# Fitting a nanobody to a mixed polar and hydrophobic surface

The site on this target, an ABM domain-containing protein from Verrucomicrobiales, mixes acids and amides with leucine, isoleucine and aromatic side chains. A binder has to cover the nonpolar surface without stranding polar groups that would otherwise bond to water.

Target sequence: MVFVNLQLRIKKGLESEFIEELNVLLKETRAYEGCHAVYFIQNQDDPSNLEFCSKWDSRQHYENYLQWRIDSGILEDVSNRYGDGDPVWRYFDLVSEF

Starting nanobody: EVQLAESGGGLVEPGGSLRLSCAASGRYLFFYVLGWGRQAPGKQRELVATINFFGRTKYVDSVKGRFTISRDNAKNTVYLQMNSLKPEDTAVYYCNAQRIPASKEPQDSWGQGTQVTVSS

Modelled complex:
Amino acid sequence: MVFVNLQLRIKKGLESEFIEELNVLLKETRAYEGCHAVYFIQNQDDPSNLEFCSKWDSRQHYENYLQWRIDSGILEDVSNRYGDGDPVWRYFDLVSEF
Amino acid sequence: EVQLAESGGGLVEPGGSLRLSCAASGRYLFFYVLGWGRQAPGKQRELVATINFFGRTKYVDSVKGRFTISRDNAKNTVYLQMNSLKPEDTAVYYCNAQRIPASKEPQDSWGQGTQVTVSS
């Protein structure tokens, strides 16, 4: 079980449009093999910082999902339209859940 | 949009080793599959090894077990470790970057190449 955090920087002024578009795509993410949860979150002190926190069966399940998005061309398209910097991935073991 | 710069080519004896390096630069390199191709005199260029952002590799049969591709995402650098070199490995080696843009037509970018010569 892996917890994946993906940190993004979004072009100033495009945050709401990005959220609307990604909310459609994230339904497919939640349904993807090995996905257990997806949280789409925005930094309250820096609205151009948006992140995903997601829970997966394994790192390989998440990487399979992300490669599928890459192969579709959607990741490049969304990155060019909305991105303002390189994404940062962090991978965590789920130590405890209460 | 990606720029590729190869280094590490040279002259080596049969059975020897070389390590090629390729510095990649550009935005959003995470959606690129990086690789190495080669072109021997009088032959078509062939892709011999690839590695995705997550470190998953593919090799052609002629180099499998002898060549190892690796990728350092922090340095945006891809390496080709070539062991047990044979005269038939003599070629210009090119760094390669592949992507599927929003148009969904695959795009290849190639570096300028580095000569590898294996001779007795």

Residues are numbered sequentially along each chain, not by an antibody scheme. Structures and outcomes are computed rather than measured, with each mutation's effect inferred from how a predictive model rates the interface.

In the starting nanobody, the CDR1 loop lays Y28, F30 and F31 against the target. CDR2 meets the helix carrying target E63 to Q67, and R99 of CDR3 forms a salt bridge with target E76. Each step mutates the incumbent, the best binder so far, and is compared with it.

## The contact loops

Step 1. What does F54N do in CDR2?

Result: The modelled interaction gets much weaker. Binder F54 rests against target E63 and L66, whereas the asparagine variant cannot be placed reliably. The smaller, polar amide probably gives up nonpolar contact that this arrangement needs.

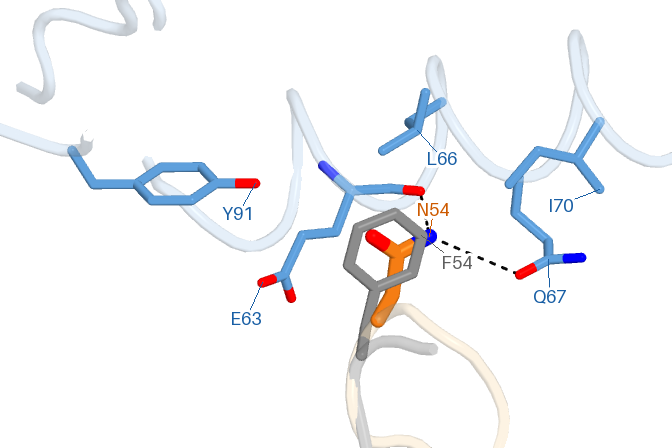
F54N beside target E63, L66, Q67 and I70, with the old side chain gray, the new one orange and target residues blue. Here and below, any dashes link polar atoms that lie close in one sampled model; the text follows the consensus of the predictions, so the two can differ.

Step 2. How do Y28T, F30I and F31L fare together in CDR1?

Result: The variant underperforms in silico. With these rings gone, the binder sits differently. Its T28 meets target E63 and Q67 instead of S79, G83 and P87, while its I30 and L31 both reach target L66 and W89. No single mutation can be blamed.

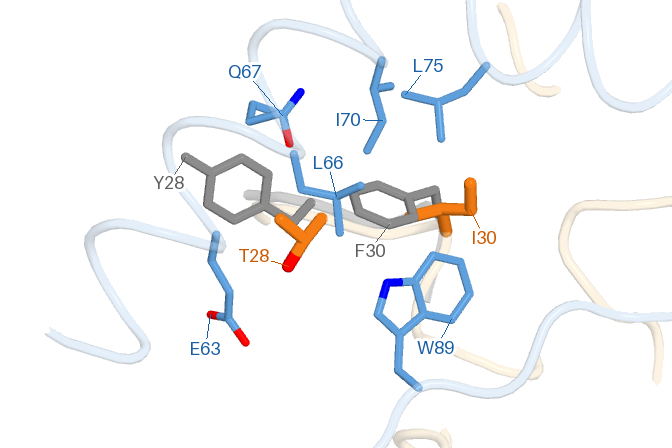
Y28T and F30I near target E63, Q67, L75 and W89, with the old binder laid onto the new pose.

Step 3. What follows from P101Q in CDR3?

Result: The mutation is predicted to be harmful. Binder P101 only grazes target G73 and E76, yet the glutamine variant has no dependable placement. Such light contacts explain little; proline may instead help shape the loop.

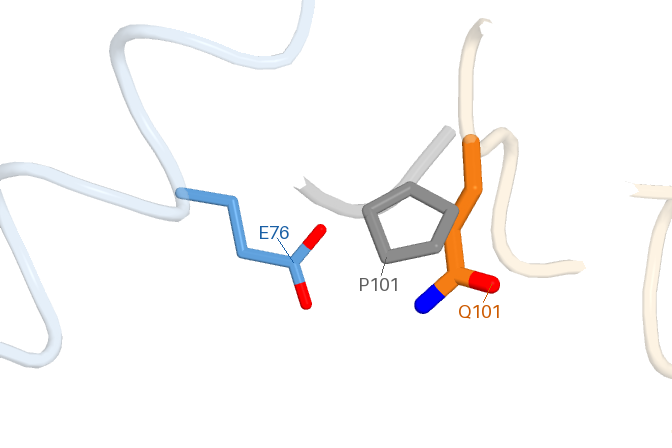
P101Q near target E76.

Step 4. What does F31L do alone?

Result: The modelled interaction gets stronger, and this variant becomes the incumbent. Binder F31 lies against target E76; leucine keeps that contact and adds target L75, while binder I100 now reaches target I70. A branched aliphatic side chain may fit this nonpolar patch more snugly than a flat ring.

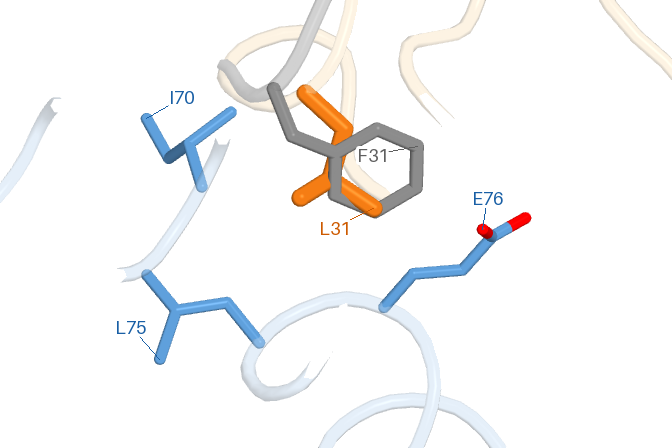
F31L beside target I70, L75 and E76.

## The edges of the site

Step 5. How does the binder respond to Y28S, R56N and I100N, one in each CDR?

Result: It underperforms severely in silico. In the incumbent, Y28 covers target S79, D86 and P87, R56 hydrogen-bonds to target N64, and I100 contacts target I70. With shorter, polar residues at all three, the model settles on no position for the binder. Their separate effects are unknown.

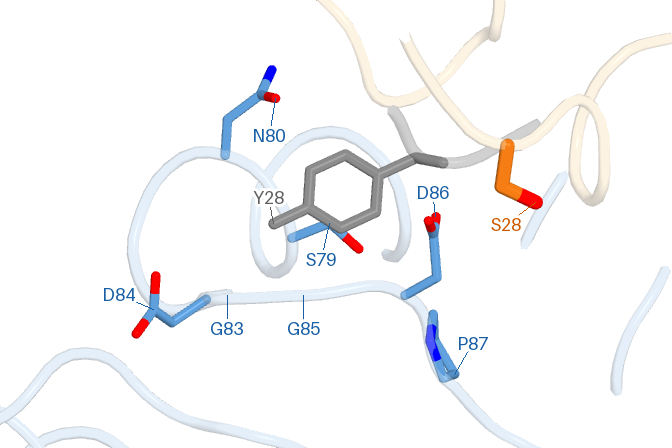
Y28S near target S79, D86 and P87, with the variant laid onto the earlier pose.

Step 6. What happens with L29I and L31V in CDR1 plus R99E in CDR3?

Result: The set is predicted to be very harmful. Binder L29 only brushes target D86, but L31 contacts target L75 and E76, and R99 pairs with that same glutamate. The variant's placement is uncertain. Putting an acid opposite target E76 is a plausible cause, though the shorter valine could also matter.

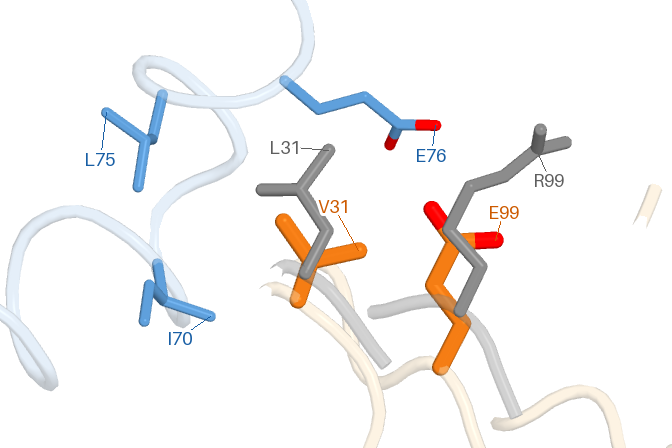
L31V and R99E near target I70, L75 and E76.

## CDR2 and the target helix

Step 7. What does F54N do with binder L31 in place?

Result: Again the modelled interaction gets much weaker. The incumbent's F54 spans target E63, L66, Q67 and I70, and exchanging it for asparagine leaves no trustworthy arrangement. The ring still appears to anchor CDR2.

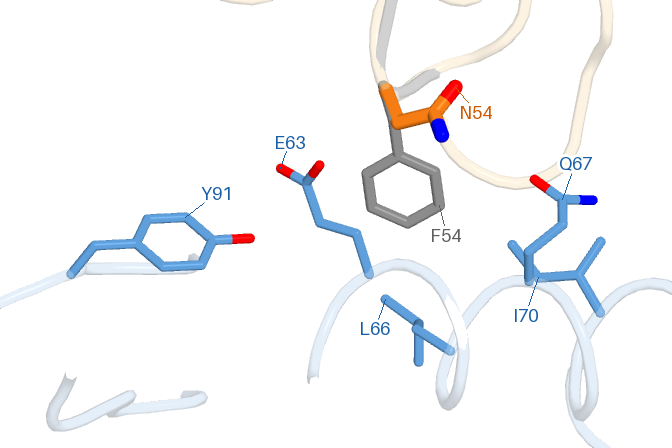
F54N near target E63, L66, Q67 and I70, with the variant laid onto the earlier pose.

Step 8. What about N52R and F54N in CDR2, with E105G in CDR3?

Result: The combination outperforms in silico, and all three mutations enter the incumbent. Binder N52 hydrogen-bonds to target Q67; arginine instead lies along Q67 and forms a salt bridge with target D71. Binder N54, replacing the ring, contacts target E63 and Q67, hydrogen-bonds to target N64, and bonds through its backbone to target Q60 and Q67.

Binder F30 and L31 gain target I70, and binder F53 trades target W89 for L66, perhaps taking over the lost ring's job. Hydrogen bonds from binder Y28 to target S79 and from binder R56 to target N64 disappear. Binder position 105 has no lasting contact before or after. Since F54N alone is predicted to be harmful, its effect evidently depends on the accompanying mutations, whose shares are not separated.

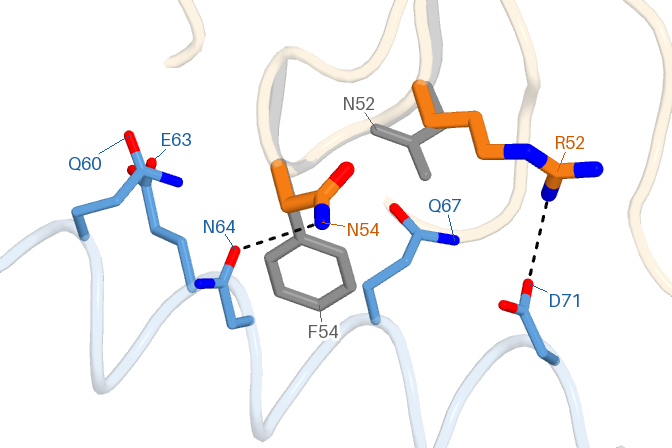
F54N and N52R near target Q60, N64, Q67 and D71, with the old binder laid onto the new pose.

Step 9. How does N54D, from amide to acid, compare?

Result: The change is predicted to be strongly harmful. Aspartate keeps the backbone bonds to target Q60 and Q67 but loses target E63 and the hydrogen bond to target N64. Binder L31 also leaves target L75, although binder N73 gains a bond to target E63. Aspartate lacks asparagine's side-chain donor, and its charge is probably unwelcome beside that glutamate.

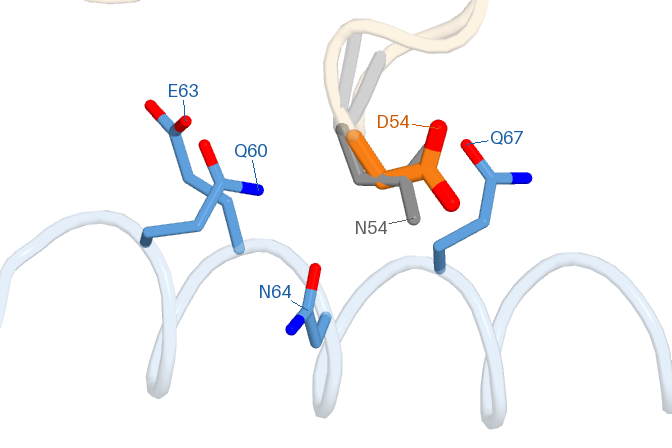
N54D beside target Q60, E63, N64 and Q67.

## The CDR1 and CDR3 flanks

Step 10. What is the effect of Y28F, which removes a hydroxyl from CDR1?

Result: The modelled interaction gets weaker. Both rings lie against target S79 and P87, both residues keep a backbone bond to target D86, and binder R99 even gains contact with target E76. The contacts do not explain the loss, though a hydroxyl may suit this polar rim.

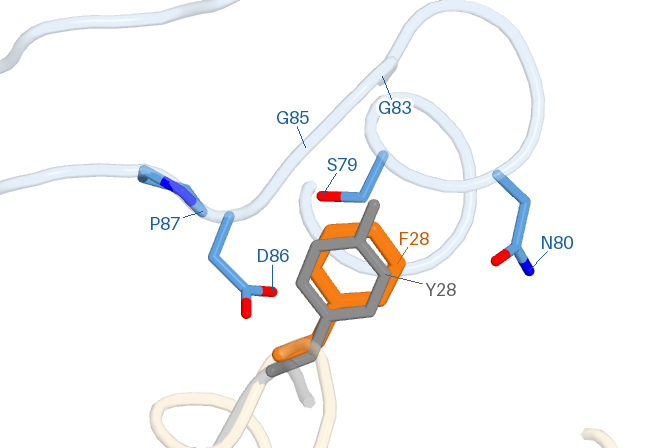
Y28F beside target S79, D86 and P87.

Step 11. What does I100P do in CDR3?

Result: Proline is predicted to be helpful and joins the incumbent. Isoleucine rests against target I70, whereas proline only skims target I70 and E76, and binder P101 loses its contact with target G73. Added contact is therefore not the explanation. Consecutive prolines may stiffen the loop in a favorable shape.

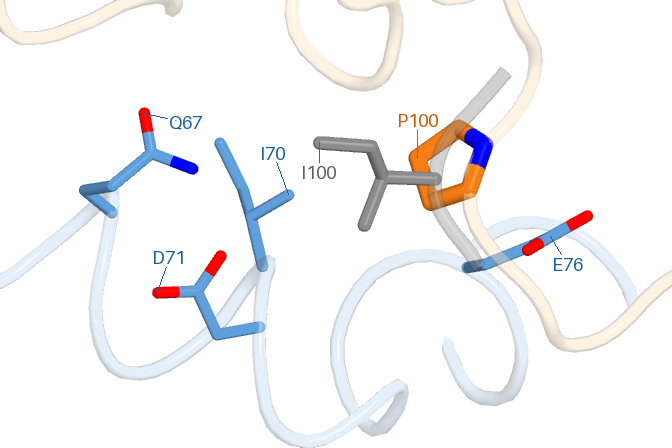
I100P near target I70, D71 and E76.

Step 12. How do G26R, N54Y and A102Y, one in each CDR, perform together?

Result: They underperform by a wide margin in silico. In the incumbent, G26 is just within reach of target D86, A102 has no persistent partner, and N54 bonds to the target helix. The bulkier variant has no reliable docking position. Crowding is possible, but this step cannot locate it.

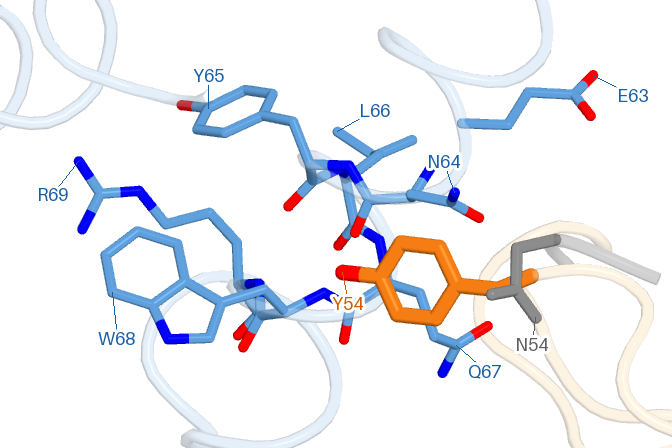
N54Y near target E63, N64 and Q67, with the variant laid onto the earlier pose.

Step 13. What comes of R27K and F30R in CDR1 with F53L in CDR2?

Result: The modelled interaction gets far weaker. Binder F30 contacts target I70, L75, P87 and W89, of which arginine keeps only W89. Binder L53 retains the ring's contacts with target L66, Q67 and I70 but loses E63. Binder position 27 stays peripheral, and binder Y28 loses its backbone bond to target D86. A charge in the hydrophobic patch is the likeliest problem, although it is not tested alone.

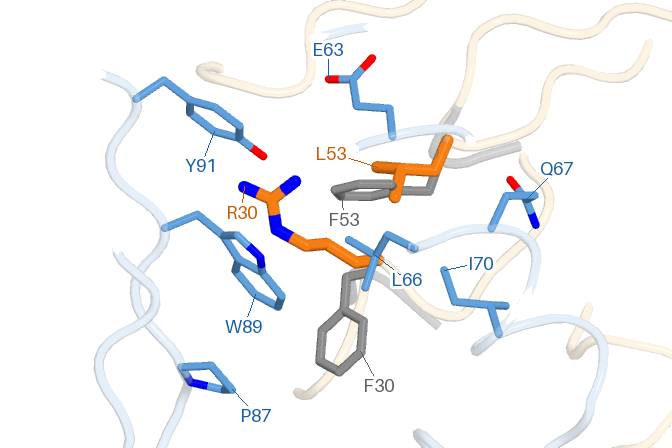
F53L and F30R near target L66, I70, P87 and W89.

Step 14. What does A102Y do by itself?

Result: It is predicted to be very harmful. Where alanine has no lasting contact, tyrosine hydrogen-bonds to the backbone of target I70 and lies against target G73 and E76. These gains do not account for the outcome; accommodating the ring may strain CDR3.

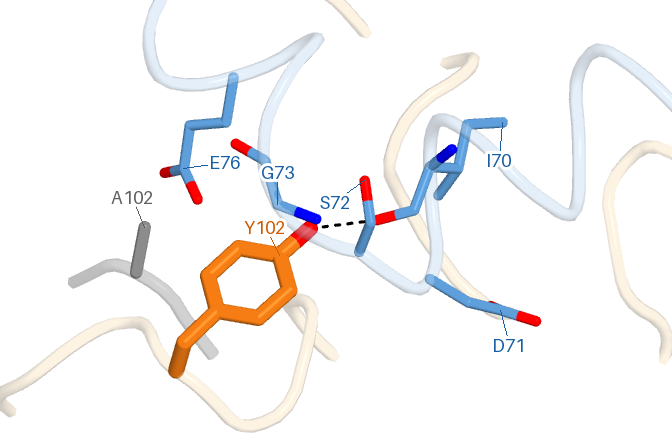
A102Y beside target I70, G73 and E76.

## Side chains facing the helix and the loop

Step 15. How does R52Y fare in CDR2?

Result: The swap is predicted to be harmless but no real improvement, so the incumbent keeps R52. Tyrosine preserves the contact with target Q67 and gives up the salt bridge to target D71. That charge pair seems dispensable, and covering the glutamine may matter more.

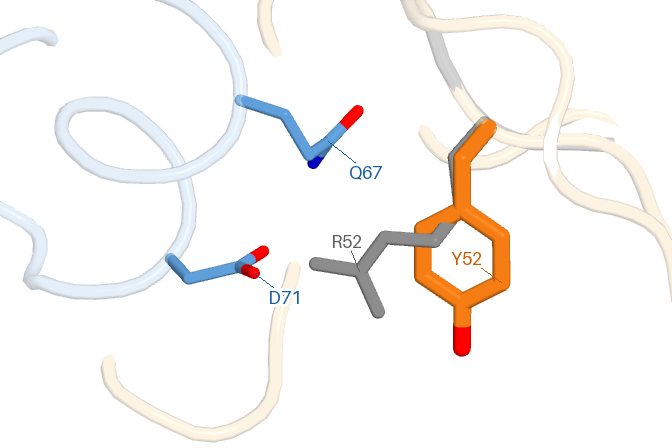
R52Y beside target Q67 and D71.

Step 16. What is the effect of N54Y alone?

Result: The variant falls far behind in silico. Asparagine bonds to target Q60, N64 and Q67, while the tyrosine variant cannot be positioned with confidence. The remodelled CDR2 probably sits too close to the helix for a ring here.

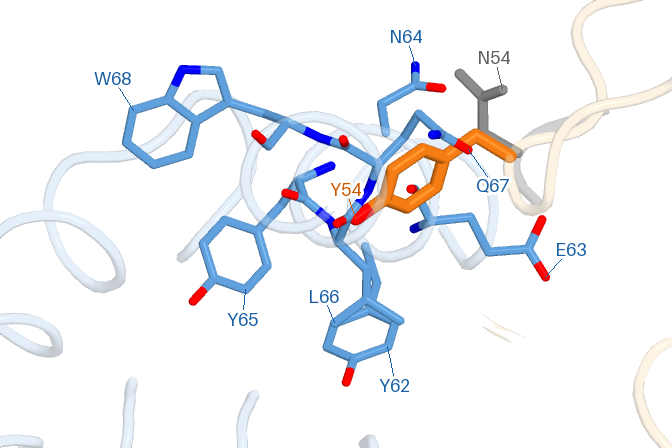
N54Y near target E63, N64 and Q67, with the variant laid onto the earlier pose.

Step 17. What happens with Y28I in CDR1?

Result: The modelled interaction gets much weaker. The backbone bond to target D86 survives, but isoleucine loses tyrosine's contacts with target S79 and P87. As phenylalanine keeps those contacts and costs less, a flat ring seems to matter, with the hydroxyl adding further benefit.

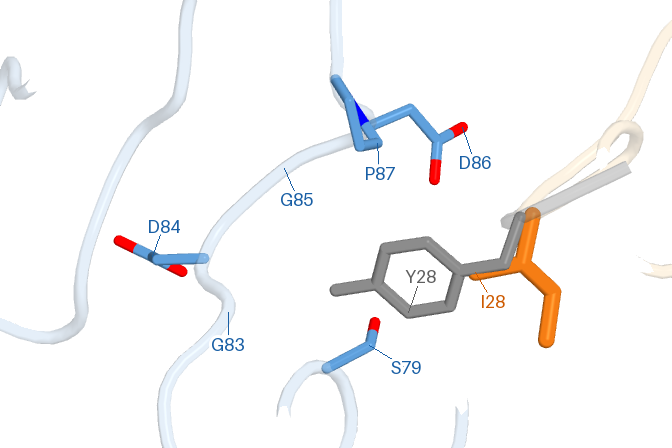
Y28I beside target S79, D86 and P87.

Step 18. How does N54W compare with the incumbent?

Result: Tryptophan is predicted to be strongly harmful. It lies against target E63, L66 and I70 but forfeits asparagine's hydrogen bonds. Binder F53 shifts from target E63 and L66 to W89, binder F30 loses target I70, and binder Y28 gains a bond to the backbone of target G83. The large ring appears to displace its neighbors, partly restoring the starting arrangement.

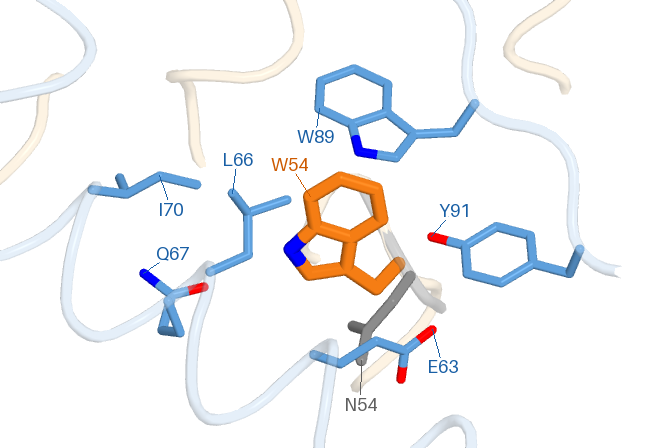
N54W near target E63, L66, I70 and W89, with the old binder laid onto the new pose.

## What this target asks of a binder

The best design is the incumbent from step 11, carrying F31L, N52R, F54N, I100P and E105G. It far outperforms the starting nanobody in silico, though its predicted interface is only moderately confident.

Final sequence: EVQLAESGGGLVEPGGSLRLSCAASGRYLFLYVLGWGRQAPGKQRELVATIRFNGRTKYVDSVKGRFTISRDNAKNTVYLQMNSLKPEDTAVYYCNAQRPPASKGPQDSWGQGTQVTVSS

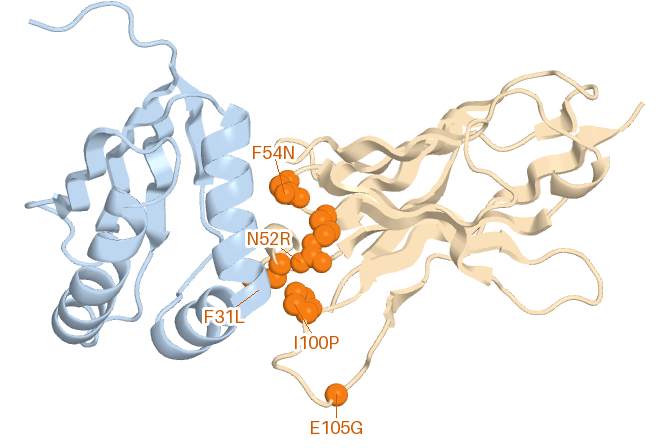
The final complex, with the target pale blue, the binder pale orange and side chains that differ from the start as orange spheres.

The predictions favor a hydrophobic center, with binder F30, L31 and F53 covering target L66, I70, L75 and W89. Beside it, they favor tyrosine at binder position 28, against target S79 and P87. Binder R99 keeps its salt bridge to target E76, although its contribution is never isolated.

Along the helix, arginine or tyrosine serves at binder position 52, against target Q67. Position 54 depends on context: phenylalanine is favored in the original CDR2, and a small, neutral, hydrogen-bonding asparagine once R52 and G105 are present. In CDR3, the predictions favor prolines at 100 and 101, perhaps for loop shape, and alanine over tyrosine at 102.

They disfavor an acid or a bulky ring at binder position 54 in the final arrangement and loss of the tyrosine at 28. Less certainly, they also disfavor a charge at 30 and an acid facing target E76.